Interviewer: The target is a ricin-type beta-trefoil lectin domain protein from Gammaproteobacteria, possibly one domain of a longer chain: MIVLRSESSQCLKADKAVAGAKTFVAACDLDQALQRWLLQNSQIQLENTQLCLSVNEISDGQPAVLSNCQKSPKQRWIYRNHSFIVGELALDFTDFPDPIAVFEYHGRANQRWEPLSQLKKLVT

The starting binder is a nanobody of 122 residues: QVQLQESGGGLVQAGGSLRLSCAASGTIDYIKIMGWYRQAPGKERELVAGISRSGYAHYADSVKGRFTISRDNAKNTVYLQMNSLKPEDTAVYYCAVNVPDGSSPRGIFTYWGQGTQVTVSS

The predicted pose of the binder on its target:
Amino acid sequence: MIVLRSESSQCLKADKAVAGAKTFVAACDLDQALQRWLLQNSQIQLENTQLCLSVNEISDGQPAVLSNCQKSPKQRWIYRNHSFIVGELALDFTDFPDPIAVFEYHGRANQRWEPLSQLKKLVT
Amino acid sequence: QVQLQESGGGLVQAGGSLRLSCAASGTIDYIKIMGWYRQAPGKERELVAGISRSGYAHYADSVKGRFTISRDNAKNTVYLQMNSLKPEDTAVYYCAVNVPDGSSPRGIFTYWGQGTQVTVSS
Repeated sequence: MIVLRSESSQCLKADKAVAGAKTFVAACDLDQALQRWLLQNSQIQLENTQLCLSVNEISDGQPAVLSNCQKSPKQRWIYRNHSFIVGELALDFTDFPDPIAVFEYHGRANQRWEPLSQLKKLVT
Repeated sequence: QVQLQESGGGLVQAGGSLRLSCAASGTIDYIKIMGWYRQAPGKERELVAGISRSGYAHYADSVKGRFTISRDNAKNTVYLQMNSLKPEDTAVYYCAVNVPDGSSPRGIFTYWGQGTQVTVSS
């Protein structure tokens, strides 16, 4: 699980286990497969799939989506200061609009995530 | 503090067009998202459209293909071009801007305009 710090009890969740699916936050549920993430090889992989958290472009406002896991800067995440960084942009929860997207890093609570259990630290 | 000034609402016949504008002013460091919500009488406020600083736009399904959101970052102004208007589009339209806010428990804050009435007659 990847817990959002600005909204305790809210976890990162994929909409569906398919390429192109968007992400959002939902009540944390360890039994929900769409909330189980494997953090390895600088990738955030949906557990038991070959789908990785990605952006279609590394630009402000782009949604965080699933795509086939591959070696690409668009799915290369660094965990630093409680934030997930792709390029120079941070994974960001904004009430506006839904879904989860990437924005300029600032490190405030809506960009702070806590991965739980079996987390391997991403390259800083 | 951020102040929002909306304009461009009014009465229009079905099939017509309107262009809404909203200028943000005050102490502004960085605006992440600018956008529009609407609320019809007896209904909940709903998102119409939002746009990032880079120009990535999101639309409600009910307006997709008819409405176009745009943003001028130099003027801190967001626009909503509304074409092919229907009576169902009748609502108060609210400008909203989303900023990072270290004093908010959520780390983000939304400023709201006072709203502008759009009425689409049959």

Where does it sit?

Designer: On a surface made mostly of loops. The target offers hydrophobic side chains at Phe96, Pro97 and Phe103, with charged ones such as Asp60, Asp92, Asp95 and Glu104 around them. All three CDRs make contact, as do the binder's framework residues Tyr37 and Leu47. Numbering is sequential along each chain and follows no antibody scheme. Every structure here, and the effect of every substitution, comes from prediction rather than measurement.

Interviewer: What happens with valine in place of Gly35 in CDR1 and arginine in place of Tyr56 in CDR2?

Designer: Predicted binding is reduced. In the starting design, Gly35 only grazes target Phe96, while Tyr56 lies against target Gly61, Gln62 and Pro63. The mutant has no reliable modelled placement, and this pair alone cannot show which substitution matters.

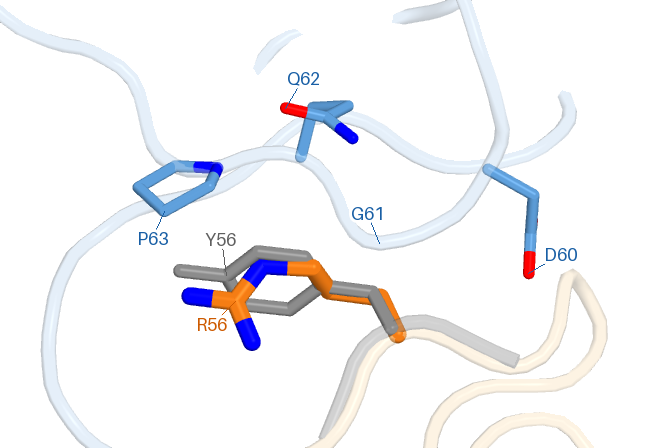
Arginine in place of Tyr56, overlaid on the earlier pose near target Asp60, Gly61, Gln62 and Pro63, with the old side chain gray, the new one orange and target residues blue. Only one of the repeated predictions is pictured each time, with dashes for its possible hydrogen bonds; the discussion ignores those that don't recur across predictions.

Interviewer: And arginine in place of Tyr56 by itself?

Designer: That is computed to be unfavorable, again with an uncertain pose. A flat ring can rest on a glycine and proline loop in a way that a flexible, charged chain probably cannot. The starting design stays.

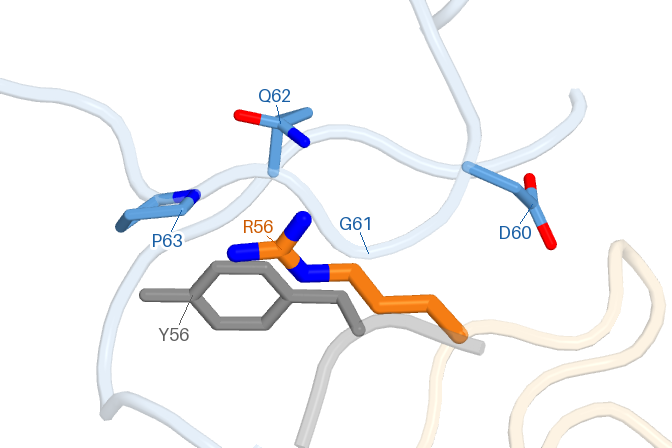
Arginine in place of Tyr56, beside target Asp60, Gly61, Gln62 and Pro63.

Interviewer: How about tyrosine in place of Ser54 in CDR2, with glutamate in place of Arg106 in CDR3?

Designer: This mutant is less likely to bind, by the model. Ser54 hydrogen-bonds to the backbone of target Asp60, and Arg106 forms salt bridges with target Glu7 and Asp95. Glutamate would face like charges, and tyrosine may crowd the loop, but without a dependable pose both are conjecture.

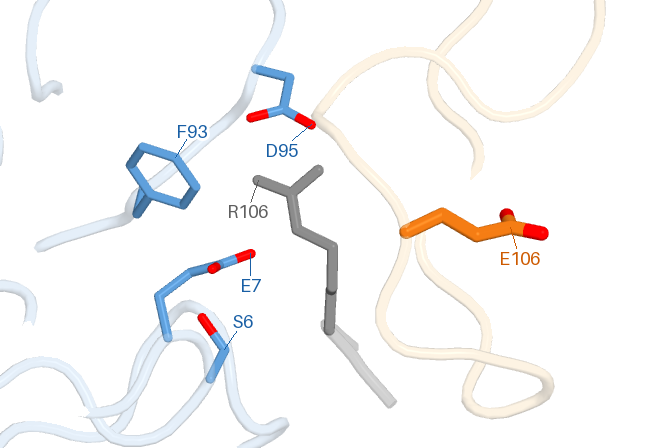
Glutamate in place of Arg106, overlaid on the earlier pose near target Ser6, Glu7, Phe93 and Asp95.

Interviewer: What about aspartate in place of Gly102 in CDR3?

Designer: Predicted binding is improved. The glycine hardly reaches target Arg108, whereas aspartate forms a salt bridge with it. That charge pair seems to outweigh the loss of packing between binder Ile108 and target Thr94. This mutant becomes the best design so far.

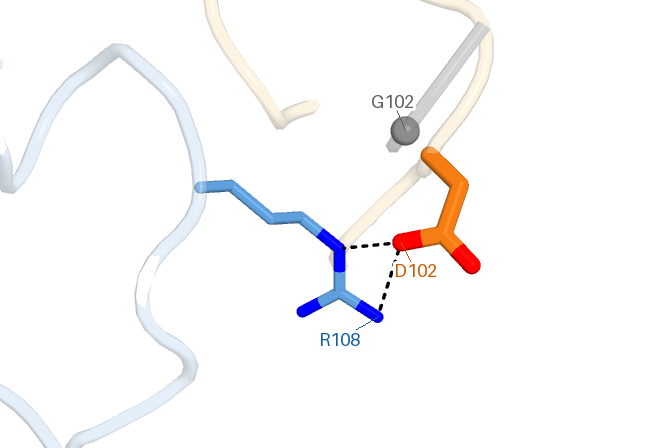
Aspartate in place of Gly102, with target Arg108.

Interviewer: Building on that, glutamine in place of Tyr30 in CDR1 and histidine in place of Pro105 in CDR3?

Designer: The pair is predicted to diminish binding sharply. Tyr30 hydrogen-bonds to target Asp60 and packs against Glu104, while Pro105 just brushes target Ser6 and Ala109. No convincing pose emerges. Losing the aromatic ring could be responsible, as could losing the proline's restraint on the loop.

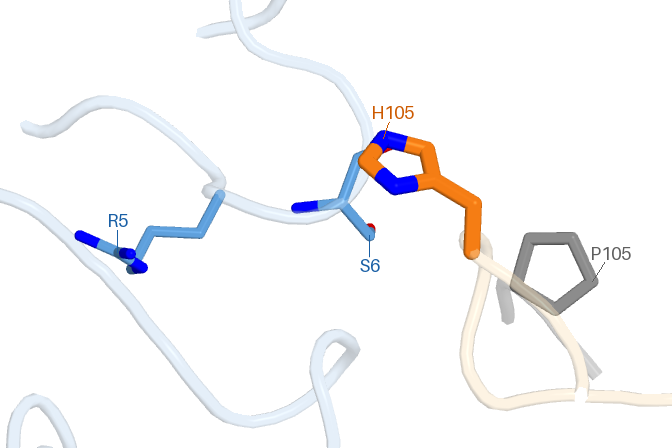
Histidine in place of Pro105, near target Arg5 and Ser6.

Interviewer: Take arginine in place of Lys32, glutamate in place of Tyr56, methionine in place of Arg106 and leucine in place of Gly107.

Designer: Together they are computed to be strongly unfavorable. Lys32 in CDR1 pairs with target Asp92 and leans on Phe103, Arg106 pairs with target Asp95, and Gly107 lies close to target Arg108 and Asn110. The mutant alters all of these and removes the Tyr56 ring. It has no settled pose, so the cause cannot be assigned.

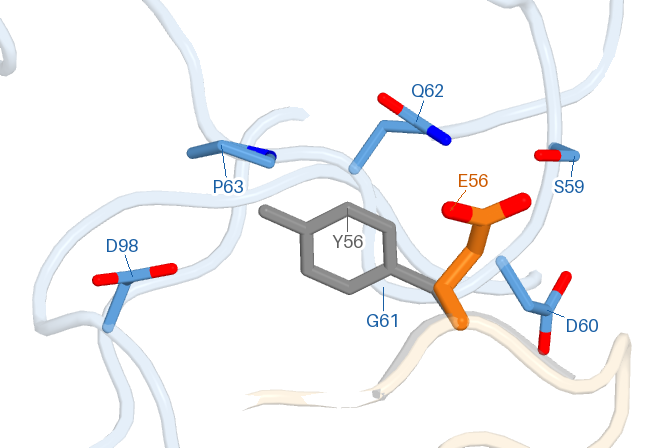
Glutamate in place of Tyr56, overlaid on the earlier pose near target Asp60, Gly61, Gln62, Pro63 and Asp98.

Interviewer: What does alanine in place of Gly35 do?

Designer: Predicted binding is essentially unchanged. Neither residue keeps a steady contact with the target, although binder Ile108 regains its packing against target Thr94. A methyl group appears to be tolerated here, but the best design so far keeps its glycine.

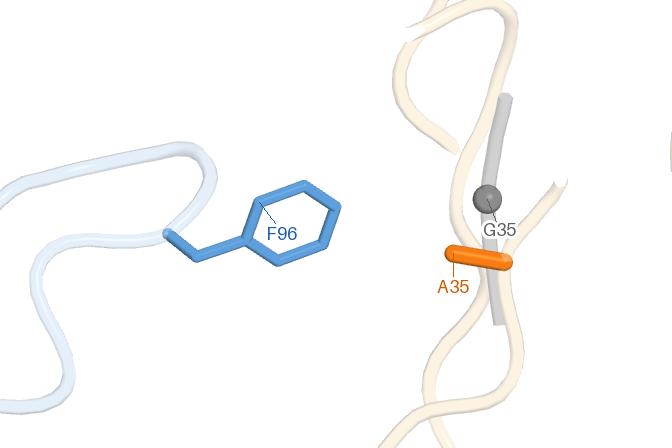
Alanine in place of Gly35, near target Phe96.

Interviewer: And phenylalanine in place of Tyr30, with threonine in place of Gly107?

Designer: That mutant is more likely to bind, by the model, and becomes the best design so far. Without the hydroxyl, the ring leaves target Asp60 and Glu104 and packs against target His106 and Arg108, both good partners for an aromatic face. Thr107 makes no lasting contact. Elsewhere, binder Lys32 gains target Thr94, and target Phe103 trades binder Ile33 for Ser52. The ring's new position is a plausible explanation, though neither substitution is tested alone.

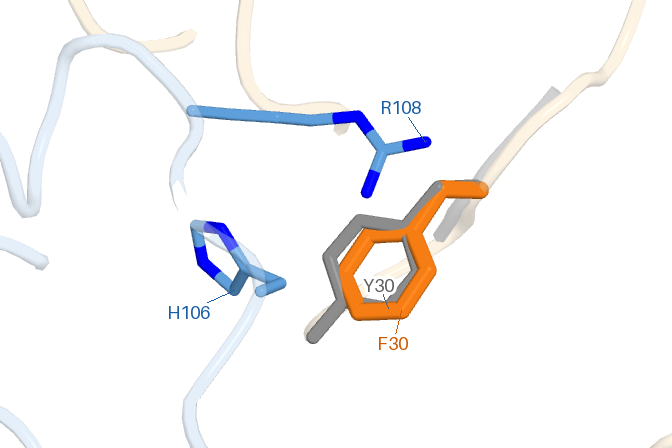
Phenylalanine in place of Tyr30, with the old binder overlaid on the new pose beside target His106 and Arg108.

Interviewer: What of asparagine in place of Lys32, glycine in place of Ser54, leucine in place of Arg106 and glycine in place of Thr107?

Designer: The combination is predicted to boost binding. Arg106 has no steady partner by this stage, whereas leucine packs against target Leu4, Gln10 and Phe93, a largely hydrophobic patch. Asn32 stays against target Thr94 but gives up the lysine's salt bridge and its contact with Phe103. Gly54 loses the hydrogen bond to target Asp60, and the restored Gly107 only skims the surface. The leucine's packing may pay for those losses, but the credit belongs to the set, which is carried forward whole.

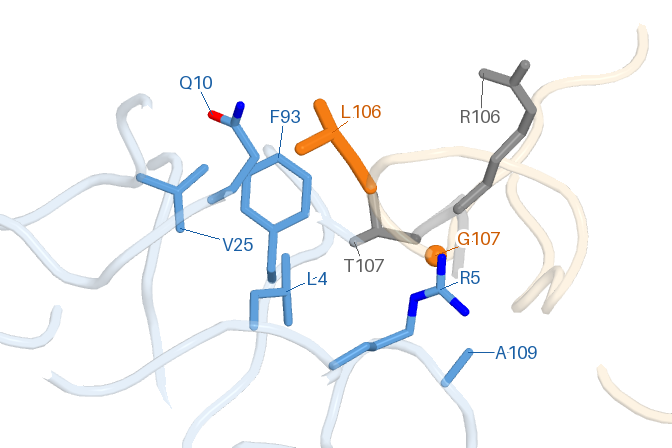
Leucine in place of Arg106 and glycine in place of Thr107, with the old binder overlaid on the new pose near target Leu4, Arg5, Gln10, Phe93 and Ala109.

Interviewer: How does alanine in place of Ile33 in CDR1 fare?

Designer: It is computed to be favorable, giving a new best design so far. Alanine still touches target Phe96, as isoleucine does, but the pose shifts. Binder Phe30 and Asn32 now reach target Phe103, and Asn32 hydrogen-bonds to target Asp92. In exchange, Phe30 leaves target Arg108, and binder Tyr56 leaves target Asp60 and Gly61. The smaller side chain probably lets its neighbors settle more snugly.

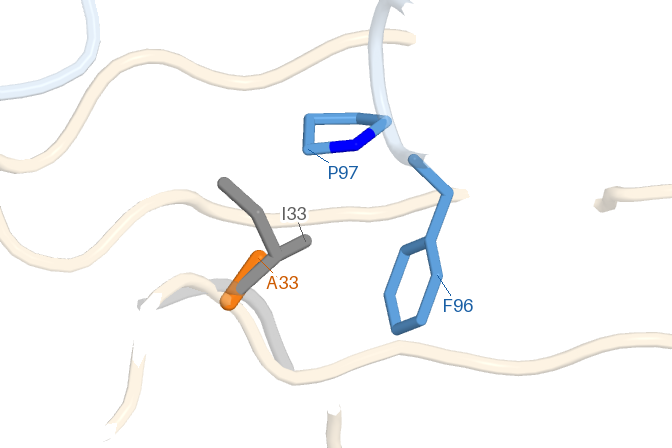
Alanine in place of Ile33, with the old binder overlaid on the new pose beside target Phe96 and Pro97.

Interviewer: Consider isoleucine in place of Ser52 in CDR2, plus tryptophan in place of Ala96, leucine in place of Pro100 and tryptophan in place of Pro105 in CDR3.

Designer: Predicted binding is greatly reduced. Ser52 fits against target Gly61 and Phe103, Ala96 against target Phe96, and Pro100 against target His106 and Arg108, while Pro105 is marginal. Every replacement is bulkier and two prolines disappear, so crowding or an altered loop is plausible. The model finds no trustworthy pose to check this against.

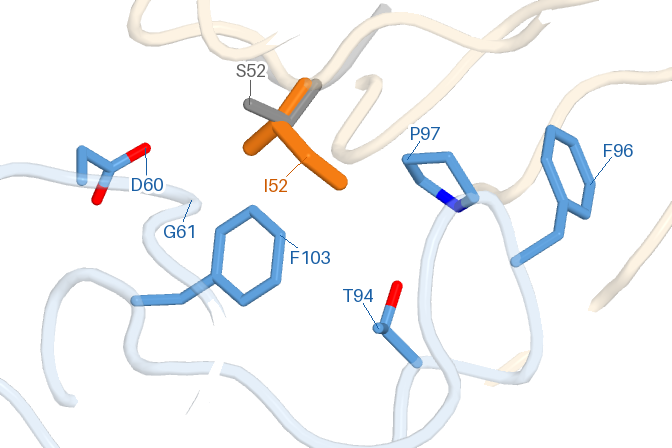
Isoleucine in place of Ser52, overlaid on the earlier pose near target Gly61, Phe96, Pro97 and Phe103.

Interviewer: What about asparagine in place of Ser52 and isoleucine in place of Asn98 in CDR3?

Designer: This pair is predicted to diminish binding. Asn52 keeps the serine's contacts, adds a hydrogen bond to the backbone of target Gly61 and reaches Pro97. Binder Asn98, however, hydrogen-bonds to the side chain of target Thr94 and the backbone of Thr94 and Phe96, and isoleucine retains only the packing on Phe96. Leaving those polar groups without their partner may be the cost, though the two effects are not separated.

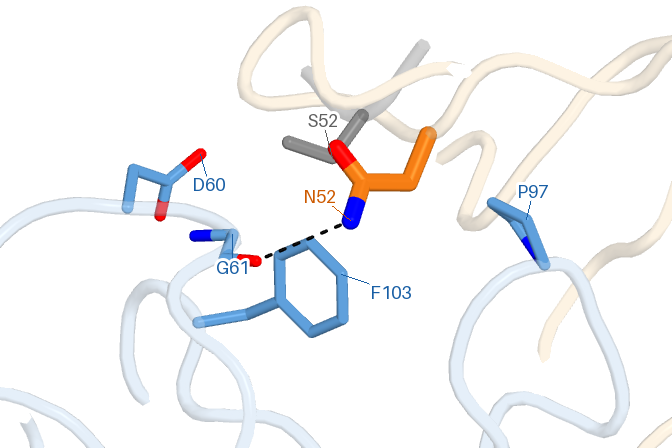
Asparagine in place of Ser52, with target Asp60, Gly61, Pro97 and Phe103.

Interviewer: And arginine in place of Tyr56, on the present design?

Designer: The mutant is much less likely to bind, by the model. Tyr56 now hydrogen-bonds to target Lys22 and Asp98 and packs against Pro63, Pro97 and Asp98. Arginine keeps Pro63 and forms a salt bridge with Asp98, but it loses Pro97 and brings positive charge near Lys22. Binder His58 also lets go of target Asp98. As in the earlier pose, arginine seems a poor stand-in for the ring.

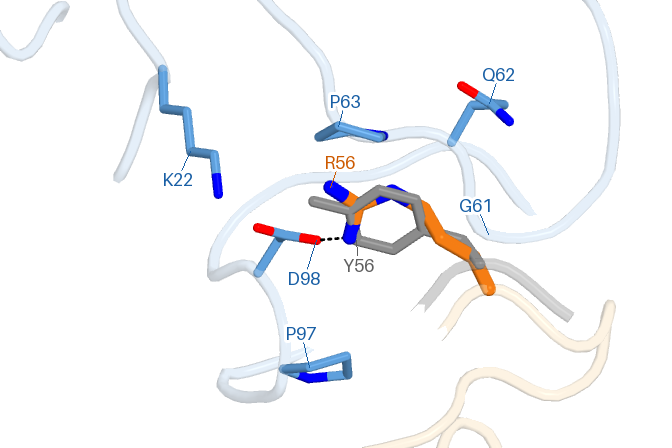
Arginine in place of Tyr56, with target Lys22, Pro63, Pro97 and Asp98.

Interviewer: What happens with valine in place of Gly35 together with asparagine in place of Ser52?

Designer: They are computed to be markedly unfavorable. Asn52 again bonds to the backbone of target Gly61, and valine packs against target Phe96, which glycine scarcely meets. But binder Tyr37 loses Phe96, and binder Asn32 loses target Thr94 and Phe103. The new contacts appear to displace established ones.

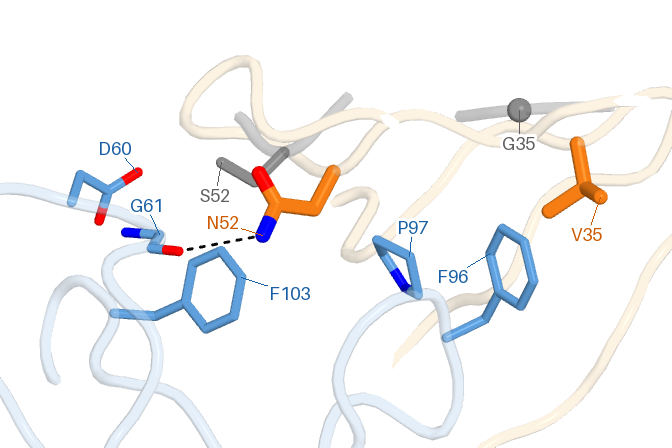
Asparagine in place of Ser52 and valine in place of Gly35, with target Gly61, Phe96, Pro97 and Phe103.

Interviewer: And valine in place of Gly35 alone?

Designer: Predicted binding is steeply reduced, so valine needs no help from Asn52 to cause a large drop. It again meets target Phe96 while binder Tyr37 loses it. Binder Phe30 moves from target Phe103 to Arg108, and binder Ser52 leaves target Gly61. Since alanine is neutral in an earlier design, the likely problem is a branched side chain taking up room that Phe96 needs.

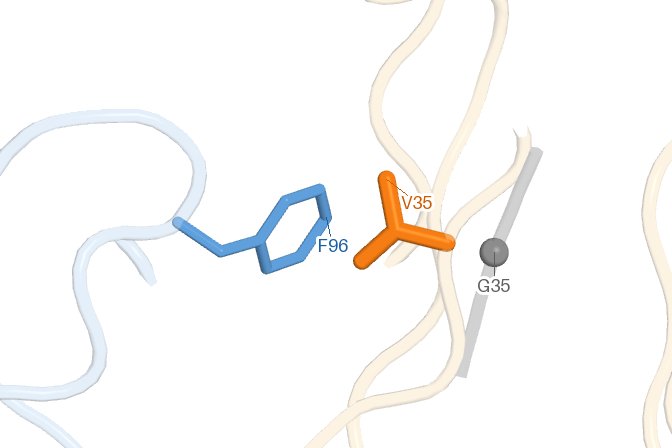
Valine in place of Gly35, with the old binder overlaid on the new pose beside target Phe96.

Interviewer: Which design comes out best overall?

Designer: The one reached with alanine in place of Ile33: QVQLQESGGGLVQAGGSLRLSCAASGTIDFINAMGWYRQAPGKERELVAGISRGGYAHYADSVKGRFTISRDNAKNTVYLQMNSLKPEDTAVYYCAVNVPDDSSPLGIFTYWGQGTQVTVSS

It differs from the start at Phe30, Asn32, Ala33, Gly54, Asp102 and Leu106. Its predicted binding is greatly improved, and its modelled interface is confident.

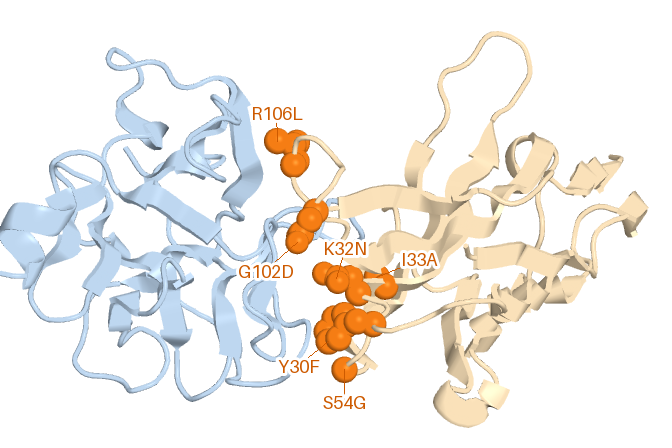
The whole final complex, with the target pale blue, the binder pale orange and the side chains that differ from the start as orange spheres.

Interviewer: So what does this target want from a binder?

Designer: The predictions favor room for target Phe96: small residues at binder positions 33, 35 and 96, with Tyr37 alongside and Asn98 bonding to the target loop. They favor aromatic rings at position 30, against target Phe103 and His106, and at position 56, over target Pro63 and Pro97. Leu106 against target Leu4 and Phe93, and Asn32 bonding to target Asp92 and Thr94, also belong to the preferred design, though they arrive in a group.

Charges are complementary around the edge. Binder Arg53 pairs with target Asp60 and Glu104, and binder Asp29 with target Arg108. Aspartate is favored at position 102, although it ends up hydrogen-bonding to target Arg5 and Ala109 instead of making its original salt bridge.

The predictions argue against arginine at position 56 and valine at position 35, and less conclusively against enlarging Ser52 or replacing Asn98 with a hydrophobic residue. A new contact is not favored when it costs the ones around it.